A tyrosine on a helix of Protease synthase and sporulation protein PAI 2 is the landmark of the site considered here, where a 73-residue minibinder lays its second and third helices against the target. All structures and binding effects described below are model predictions, and experiments might show something different.

Target sequence: MYNLSYFKENNADVVIDFMKQHSFAMLIGVDENNKPVATQVPLLLKQRDGDIILQGHIMKQTDHHKAFEKNKNALVVFSGAHTYVSASLYTNQQQASTWNYMSVHAKGELFFLDDEQLLNMLNELTSHYENNEASPALYKHLPEDYVRRLSKAIIAFEIKVDSLENVFKLSQNRDEKSFDNIVNNLQSGDAEQKAVAEEMQKRKDEIFHK

Starting binder sequence: GRRERVRREGRAILRSHGVSEEDANILIEGLAIALERARTPEEKAGFTGFMALVIQDNVALAPAMRRHLEENL

In silico complex, binder last:
Amino acid sequence: MYNLSYFKENNADVVIDFMKQHSFAMLIGVDENNKPVATQVPLLLKQRDGDIILQGHIMKQTDHHKAFEKNKNALVVFSGAHTYVSASLYTNQQQASTWNYMSVHAKGELFFLDDEQLLNMLNELTSHYENNEASPALYKHLPEDYVRRLSKAIIAFEIKVDSLENVFKLSQNRDEKSFDNIVNNLQSGDAEQKAVAEEMQKRKDEIFHK
Amino acid sequence: GRRERVRREGRAILRSHGVSEEDANILIEGLAIALERARTPEEKAGFTGFMALVIQDNVALAPAMRRHLEENL
């Protein structure tokens, strides 16, 4: 992971909040032939006794299910908005264009959960992602036999995070005028460019005015 | 008949998105049983919505396919 102090978010609460906001994350493992496997999964983030716990589920009979049966090492990548930044926006335009982006890498061992833990997690997951008490897809509105039948196709897991690294590359290494030019330009762009500008603007005083 | 054709179509869509044959059979059979017992369109939408969440792939259960399964399973 890109490791310059300018781009490291040192506030653990900001990093955790980012993970919660980008909870449909990439789960990466290694198969028995030392080849990568990857899938995107919706995650629940919990804090237990000072530890960060990530919970989710995967389909059985998949390459990543088979891989994690043999190798419990997991990488989870939380990705935020990203954009190209033109050097034409700098006060000194003789510097290289770049990308602004945000990413958190969580590493740990993946352990499979039992069927009762799976059902509890599905209840939490439907509540979290439906985010609508009237949704007909909420766990409480589902027949028990339907839930139990579909649950045979999946397995729940949790990861206790033992390593957490981040990059918040948001032009923190530029002068304030260049930073403002970038924000103003991105604010007129598409939804992803606007999301980057919003994240930059949140940090402006912290970067320049302490 | 129509139900068996729609079940085959549903399984094929799931398989094309990386769901194993065994899991596709479990999911489509479970959905078919639930939809047969459903009393309202809202219940049917809830059941297909839950399956979409379980498989973690909204592309496999695009809204048109969800409606197709809801009406014909």
């Amino acid at each position: 992971m890109y490791n310059l102090s300018y781009f490291k978010e040192n506030n653990a609460d900001v990093v955790i909040d980012f993970m919660k906001q980008h909870s449909f994350a990439m789960l990466i493992g290694v198969d028995e032939n030392n080849k990568p496997v990857a899938t995107q999964v919706p995650l629940l983030l919990k804090q237990r006794d000072g530890d960060i716990i990530l919970q989710g589920h995967i389909m059985k009979q998949t390459d990543h299910h088979k891989a994690f049966e043999k190798n419990k090492n997991a990488l989870v990548v939380f990705s935020g908005a990203h954009t190209y930044v033109s050097a034409s926006l700098y006060t000194n335009q003789q510097q290289a264009s770049t990308w602004n982006y945000m990413s958190v890498h969580a590493k740990g061992e993946l352990f499979f959960l039992d069927d009762e833990q799976l059902l509890n997690m599905l209840n939490e997951l439907t509540s979290h992602y439906e985010n609508n008490e009237a949704s007909p897809a909420l766990y409480k509105h589902l027949p028990e036999d339907y839930v139990r039948r579909l649950s045979k196709a999946i397995i729940a897991f949790e990861i206790k995070v033992d390593s957490l690294e981040n990059v918040f590359k948001l032009s923190q290494n530029r002068d304030e005028k260049s930073f403002d030019n970038i924000v103003n330009n991105l604010q007129s762009g598409d939804a992803e460019q606007k999301a980057v500008a919003e994240e930059m603007q949140k940090r402006k005083d912290e970067i320049f005015h302490k | 008949g129509r139900r068996e054709r729609v079940r085959r179509e549903g399984r094929a869509i799931l398989r094309s998105h990386g769901v194993s044959e065994e899991d596709a059979n479990i999911l489509i059979e479970g959905l078919a049983i639930a939809l047969e017992r459903a009393r309202t369109p809202e219940e049917k939408a809830g059941f297909t919505g839950f399956m979409a969440l379980v498989i973690q792939d909204n592309v496999a259960l695009a809204p048109a396919m969800r409606r197709h399964l809801e009406e014909n399973l």

That tyrosine, the target's Y146, meets L31, A34, F47 and F50 of the starting binder. Along with it, the target presents a hydrophobic surface that includes L142, V147, L150, A153 and I154, an acidic side chain at D145, and a strand and loop running from H57 to Q61. Each round makes one or more substitutions in the binder and compares the variant with the reference, meaning the best design so far, initially the starting sequence.

## Round 1: E42I

With E42I, predicted binding is reduced. The original glutamate, on helix 3, only grazes the target's P136, and the isoleucine variant cannot be placed reliably on the target. So light a contact does not explain the loss. The starting design remains the reference.

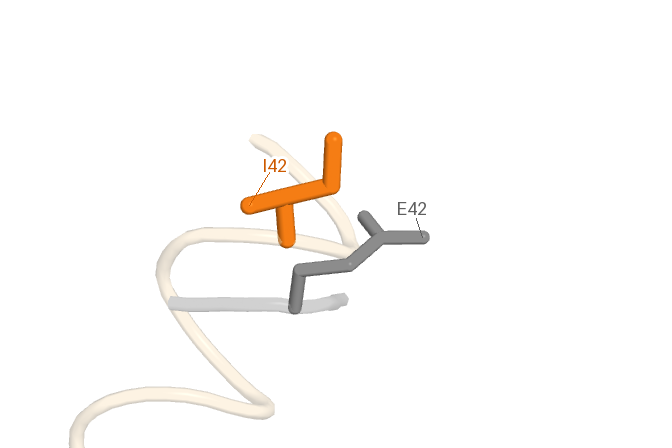
E42I overlaid on the earlier design's pose, with the old side chain gray and the new one orange; target residues, blue in the close-ups, are here too distant to be drawn. In every panel, a dashed line is a polar contact in that particular model; some don't hold up in repeat predictions, and the text doesn't count them.

## Round 2: V54P

V54P comes out far behind in the prediction and is dropped. In the reference, V54 on helix 3 rests against the target's I154 and hydrogen-bonds through its backbone to the target's H57. The variant has no dependable binding position. Proline lacks an amide hydrogen and restricts the main chain, so it probably distorts a stretch of helix whose backbone takes part in the interface.

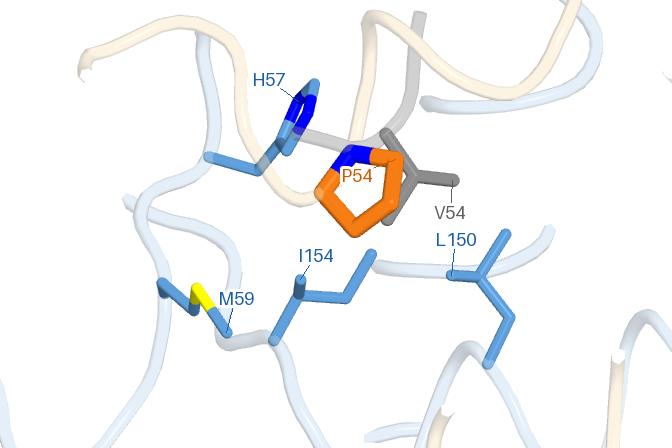
V54P with the target's H57, M59, L150 and I154.

## Round 3: A34F+V54H

Predicted affinity falls sharply with A34F+V54H, and neither substitution is kept. Beforehand, A34 on helix 2 sits against the target's Y146 and V54 engages the target's H57 and I154; afterwards, the arrangement of the complex is uncertain. Both changes put rings where compact aliphatic side chains fit, and histidine adds polarity. Crowding is plausible at either position, but their effects cannot be separated.

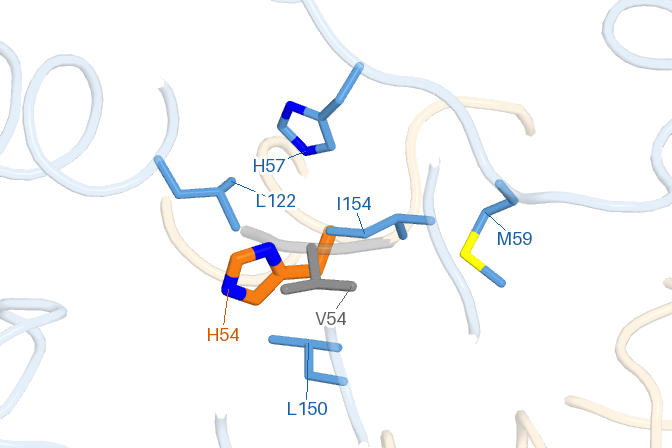
V54H with the target's H57, M59, L122, L150 and I154.

## Round 4: F50S

F50S is expected to hurt binding. From helix 3, the phenylalanine reaches the target's T126, L142, Y146, V147 and L150, bridging separate helices. With serine, the binder finds no well-defined placement. A short hydroxyl side chain presumably leaves this largely nonpolar patch uncovered, and the reference keeps F50.

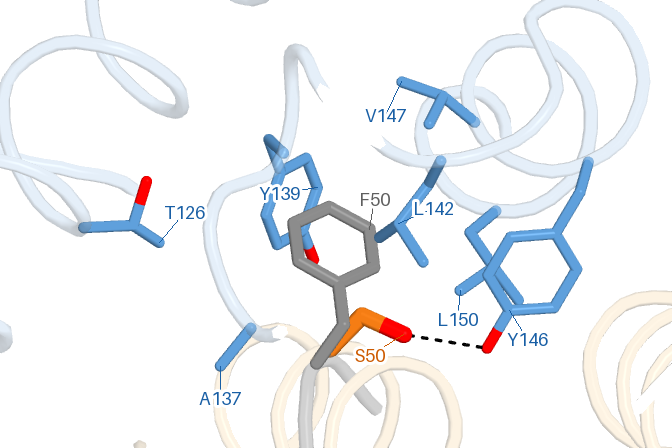
F50S among target residues including T126, L142, Y146, V147 and L150.

## Round 5: L31P+E42L

The modelled interface deteriorates severely with L31P+E42L, so the pair is set aside. In the reference, L31 on helix 2 leans on the target's Y146, while E42 skims the target's P136. No contacts can be trusted for the variant. A proline within helix 2 could bend it, making L31P a natural suspect. However, a hydrophobic residue at position 42 is unfavorable by itself in round 1, so E42L may share responsibility.

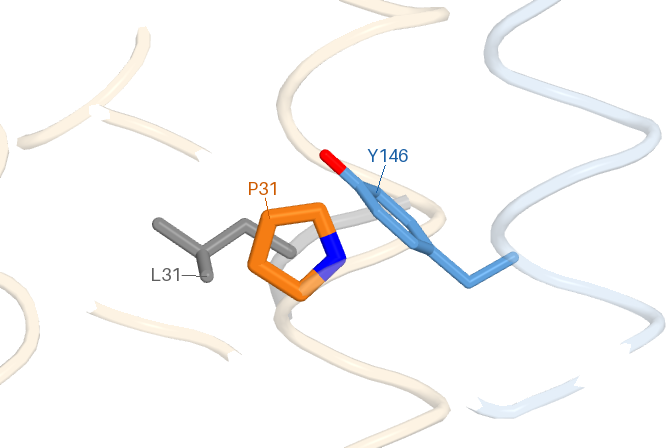
L31P beside the target's Y146.

## Round 6: L27V+M51E

L27V+M51E greatly reduces predicted binding and is not carried forward. L27 on helix 2 and M51 on helix 3 converge on the target's L150, with L27 also touching the target's A153. The variant does not settle into a clear binding mode. Valine shortens the reach of position 27 and suits a helix less well, while glutamate brings a charge to a nonpolar contact. Either could account for the loss.

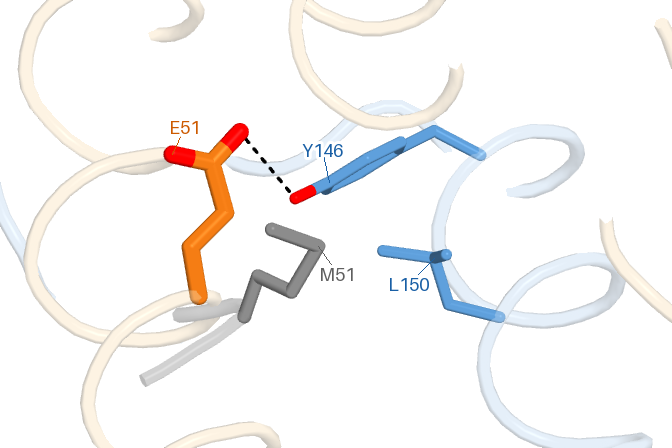
M51E with the target's Y146 and L150.

## Round 7: G46W

With G46W, predicted affinity falls steeply. The glycine on helix 3 makes only glancing contact with the target's P136, A137 and L142, and the tryptophan variant cannot be positioned with confidence. A lightly contacting residue need not have free space around it: the helix may pass too close to this target loop to admit an indole ring. Glycine stays.

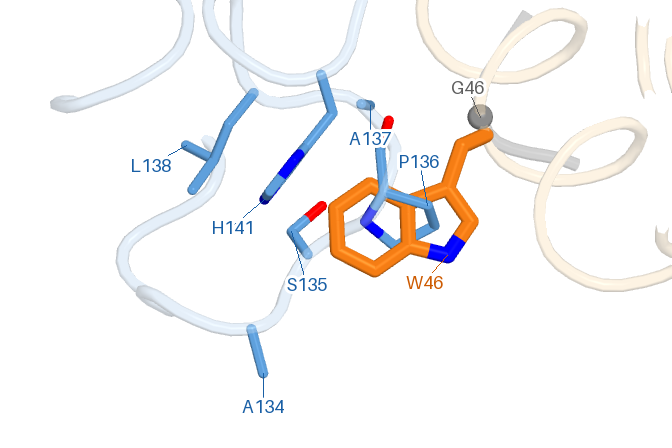
G46W overlaid on the earlier design's pose, with the target's A134 to L138 and H141.

## Round 8: G49E

G49E comes out behind the reference in the prediction and is discarded. This helix 3 glycine has no persistent contact with the target, and the variant's placement is unresolved, so the contacts offer no explanation. Glutamate generally favors helices more than glycine does, but its added size or charge may outweigh that advantage here.

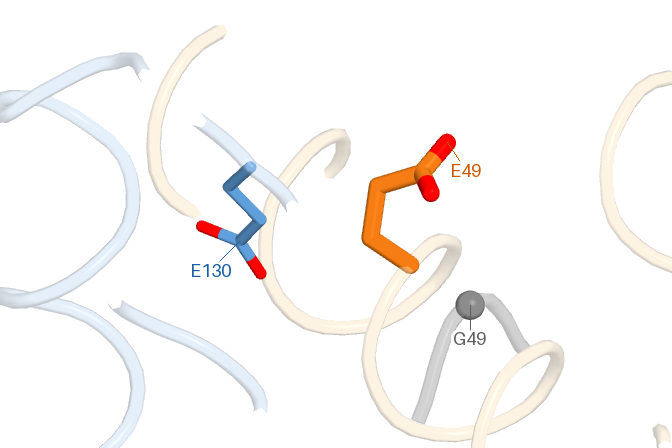
G49E with the target's E130.

## Round 9: R37F

R37F is expected to hurt binding badly. The arginine on helix 2 forms a salt bridge with the target's D145, whereas the phenylalanine variant yields no reliable complex. A neutral aromatic ring cannot replace that charge pairing, which suggests that complementing the aspartate matters more here than adding hydrophobic surface. The starting design is still the reference.

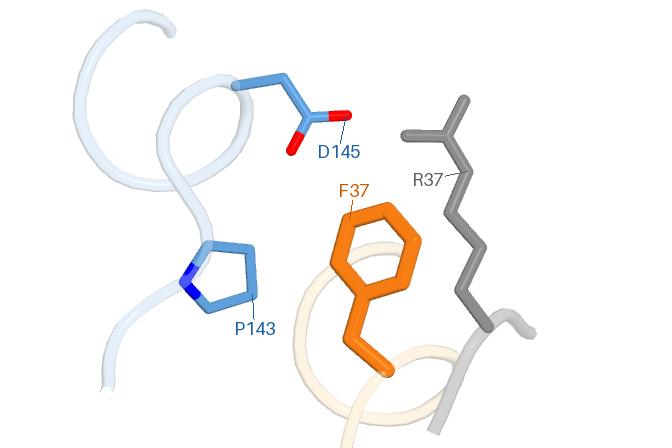
R37F with the target's P143 and D145.

## Round 10: D23N+Q56Y

Predicted affinity rises sharply with D23N+Q56Y, and this variant becomes the reference. On helix 2, D23 lies against the target's M59 and A153; asparagine keeps the A153 contact and hydrogen-bonds to the backbone of the target's K60. In the loop after helix 3, tyrosine preserves the packing of Q56 against the target's V41, P42 and H57 but gives up its hydrogen bonds to H57.

Contacts also shift along helix 2. The binder's I26, E29 and I33 pick up the target's A153, R149 and D145, respectively, while L27 leaves the target's L150, and L31 and A34 leave its Y146. Exchanging a carboxylate for a neutral amide may suit position 23, but neither substitution is tested alone, so the gain belongs to the pair.

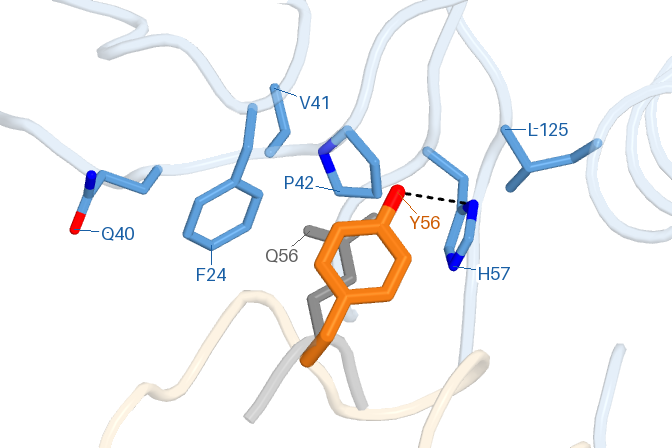
Q56Y with the target's F24, Q40, V41, P42, H57 and L125.

## Round 11: M51F

The modelled interface improves with M51F, which joins the reference. Both side chains contact the target's L150 from helix 3, but the broad, rigid ring may cover the leucine better than flexible methionine does. Elsewhere, A34 returns to the target's Y146, and the backbone hydrogen bond from V54 to the target's H57 is present again. The binder's Y56, meanwhile, loses its packing against the target's V41 and H57.

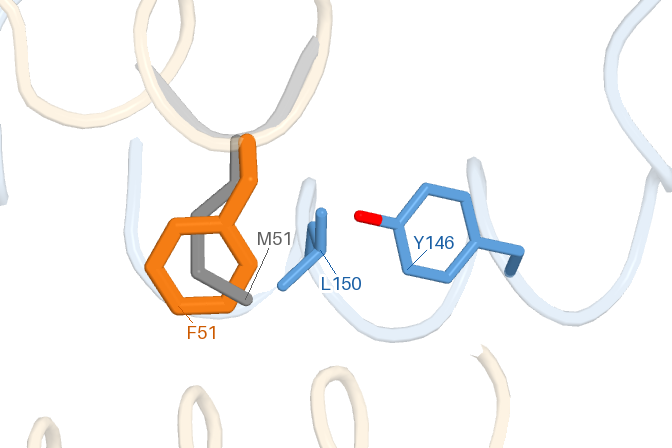
M51F with the target's Y146 and L150.

## Round 12: E22M+I26R

E22M+I26R lands far behind in the prediction, leaving the reference as it is. Both positions lie on helix 2. E22 hydrogen-bonds to the target's Q61, which methionine merely brushes. I26 fits against the target's R149, K152 and A153, and arginine keeps the basic neighbors while losing A153.

The binder's I33 also parts from the target's Y146 and R149, and added packing by L27 and L31 evidently does not compensate. The missing hydrogen bond and repulsion between positive side chains are both plausible causes.

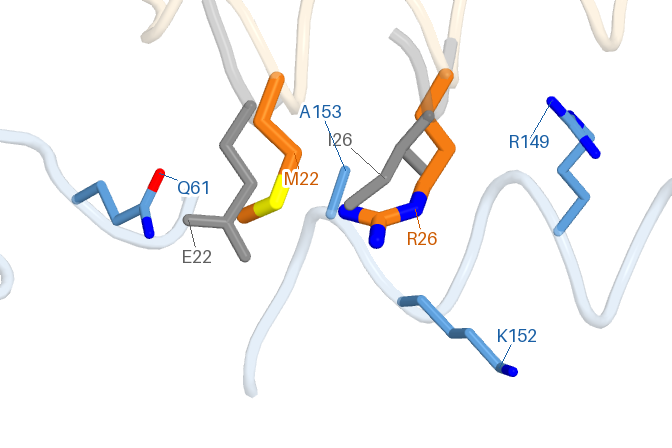
E22M+I26R with the target's Q61, R149, K152 and A153.

## Round 13: F47W

Predicted binding is much reduced by F47W, and phenylalanine is retained. On helix 3, F47 contacts the target's P143 and Y146, with a backbone hydrogen bond to the latter. Tryptophan keeps all of this and adds the target's L142, so the local contacts do not explain the result.

Farther away, L27 gains the target's M59, but I33 and E42 lose the target's R149 and P136, and D57 loses a hydrogen bond to the target's H64. The larger ring may shift how the whole binder sits.

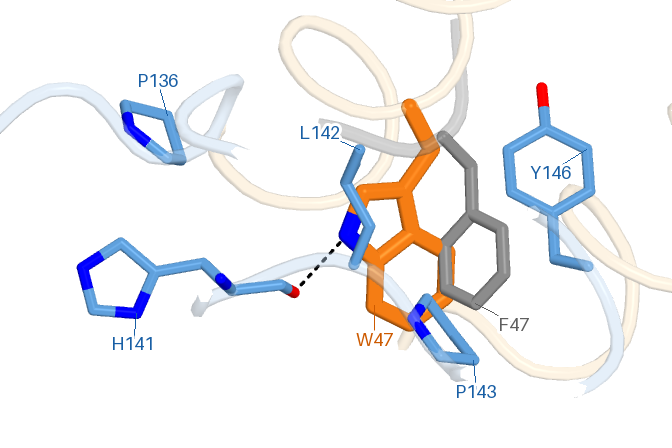
F47W with the target's P136, H141, L142, P143 and Y146.

## Round 14: Y56A

Y56A comes out ahead in the prediction and is carried into the reference. By this stage the loop tyrosine rests on the target's F24. Alanine instead sits against the target's P42, and the binder's L53 gains contact with the target's T126. A methyl group may let the loop and the adjoining helix seat more comfortably. The tyrosine is thus dispensable in this background, even though it arrives as part of a favorable pair.

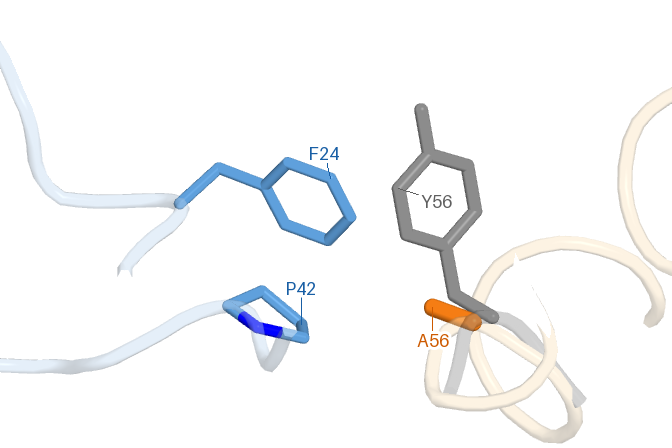
Y56A with the target's F24 and P42.

## Round 15: N23E+F51A

With N23E+F51A, the modelled interface deteriorates greatly, and both substitutions are rejected. Glutamate at position 23 touches the target's K60, Q61 and A153 but lacks asparagine's hydrogen bond to the K60 backbone. Alanine at position 51 scarcely reaches the target's Y146 and L150, where phenylalanine packs against L150. A cost from lost hydrophobic bulk would agree with round 11, though restoring a negative charge at position 23 may also contribute.

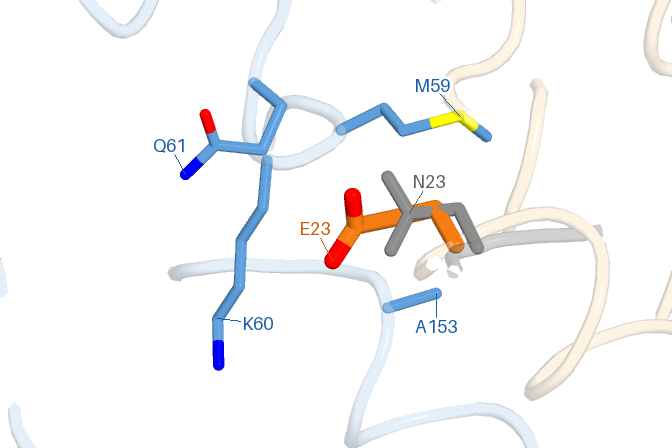
N23E with the target's M59, K60, Q61 and A153.

## Round 16: L27K+A56G

Predicted affinity falls a long way with L27K+A56G, so the reference stands. Leucine's packing against the target's A153 gives way to faint lysine contacts with M59, L150, A153 and I154, a nonpolar setting for a charge. Glycine loses alanine's hold on the target's P42 and only skirts T39 and Q40.

The binder's neighboring D57 also loses its hydrogen bonds to the target's T39 and M59 and its packing against I58. A poorly accommodated lysine, a more flexible loop, or both could be responsible.

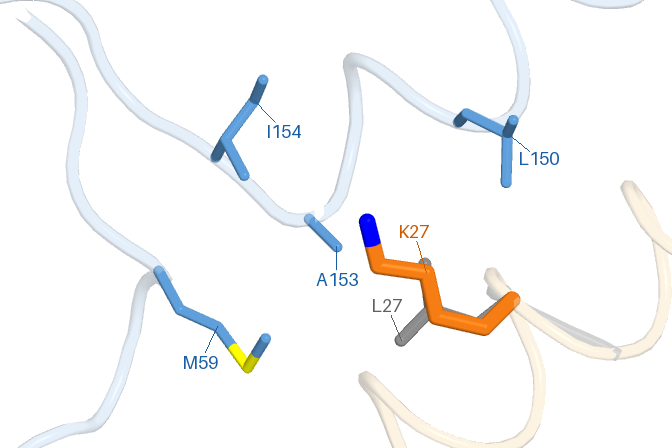
L27K with the target's M59, L150, A153 and I154.

## Round 17: N23T

N23T leaves predicted binding essentially unchanged, and the reference keeps asparagine. Threonine forgoes the hydrogen bond to the target's K60 backbone and only lightly touches K60, Q61 and A153. The binder's S20 and N58 gain the target's Q61 and M59, while V19 and L53 lose its M59 and T126. The hydrogen bond therefore seems either minor or replaceable, and the absence of negative charge may matter more.

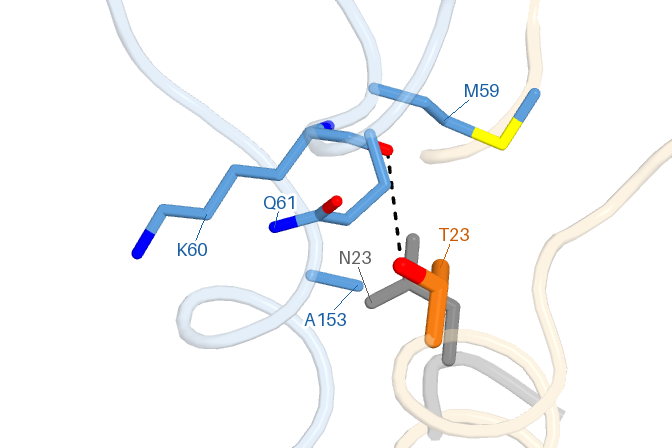
N23T with the target's M59, K60, Q61 and A153.

## The resulting design and the target's preferences

The best design overall is the round 14 variant, D23N+M51F+Q56A relative to the start. It comes out far ahead of the starting design in the prediction, and its interface is modelled with confidence.

Final binder sequence: GRRERVRREGRAILRSHGVSEENANILIEGLAIALERARTPEEKAGFTGFFALVIADNVALAPAMRRHLEENL

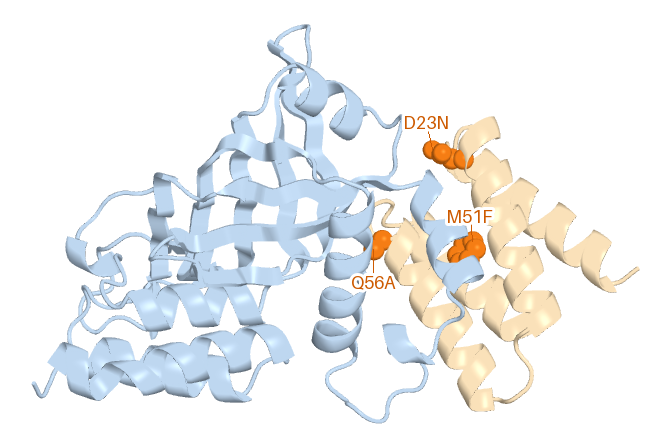
The whole final complex, with the target pale blue, the binder pale orange and the side chains that differ from the start as orange spheres.

The predictions favor a hydrophobic face on helix 3, with the binder's F47 against the target's P143 and Y146, F50 spanning the surface from L122 and T126 to L150, F51 on L150, and V54 on L150 and I154. Size matters position by position: phenylalanine is preferred to tryptophan at 47, to serine at 50 and to methionine at 51. Backbone hydrogen bonds from L53 and V54 tie this helix to the target's H57.

Around that core, they favor a positive side chain at binder position 37 opposite the target's D145, a neutral polar residue such as asparagine or threonine at 23, and a small alanine at 56, next to the hydrogen-bonding D57. Keeping polar E22, aliphatic I26 and L27, and small A34 also appears preferable, though that evidence comes only from paired substitutions.

The predictions argue against proline in the contacting helices and, less directly, against charges facing the target's L150 and A153 or a positive residue beside its R149 and K152. They also disfavor tryptophan at binder position 46, glutamate at 49 and isoleucine at 42, where the original residues are better kept despite having little or no contact with the target in the starting design.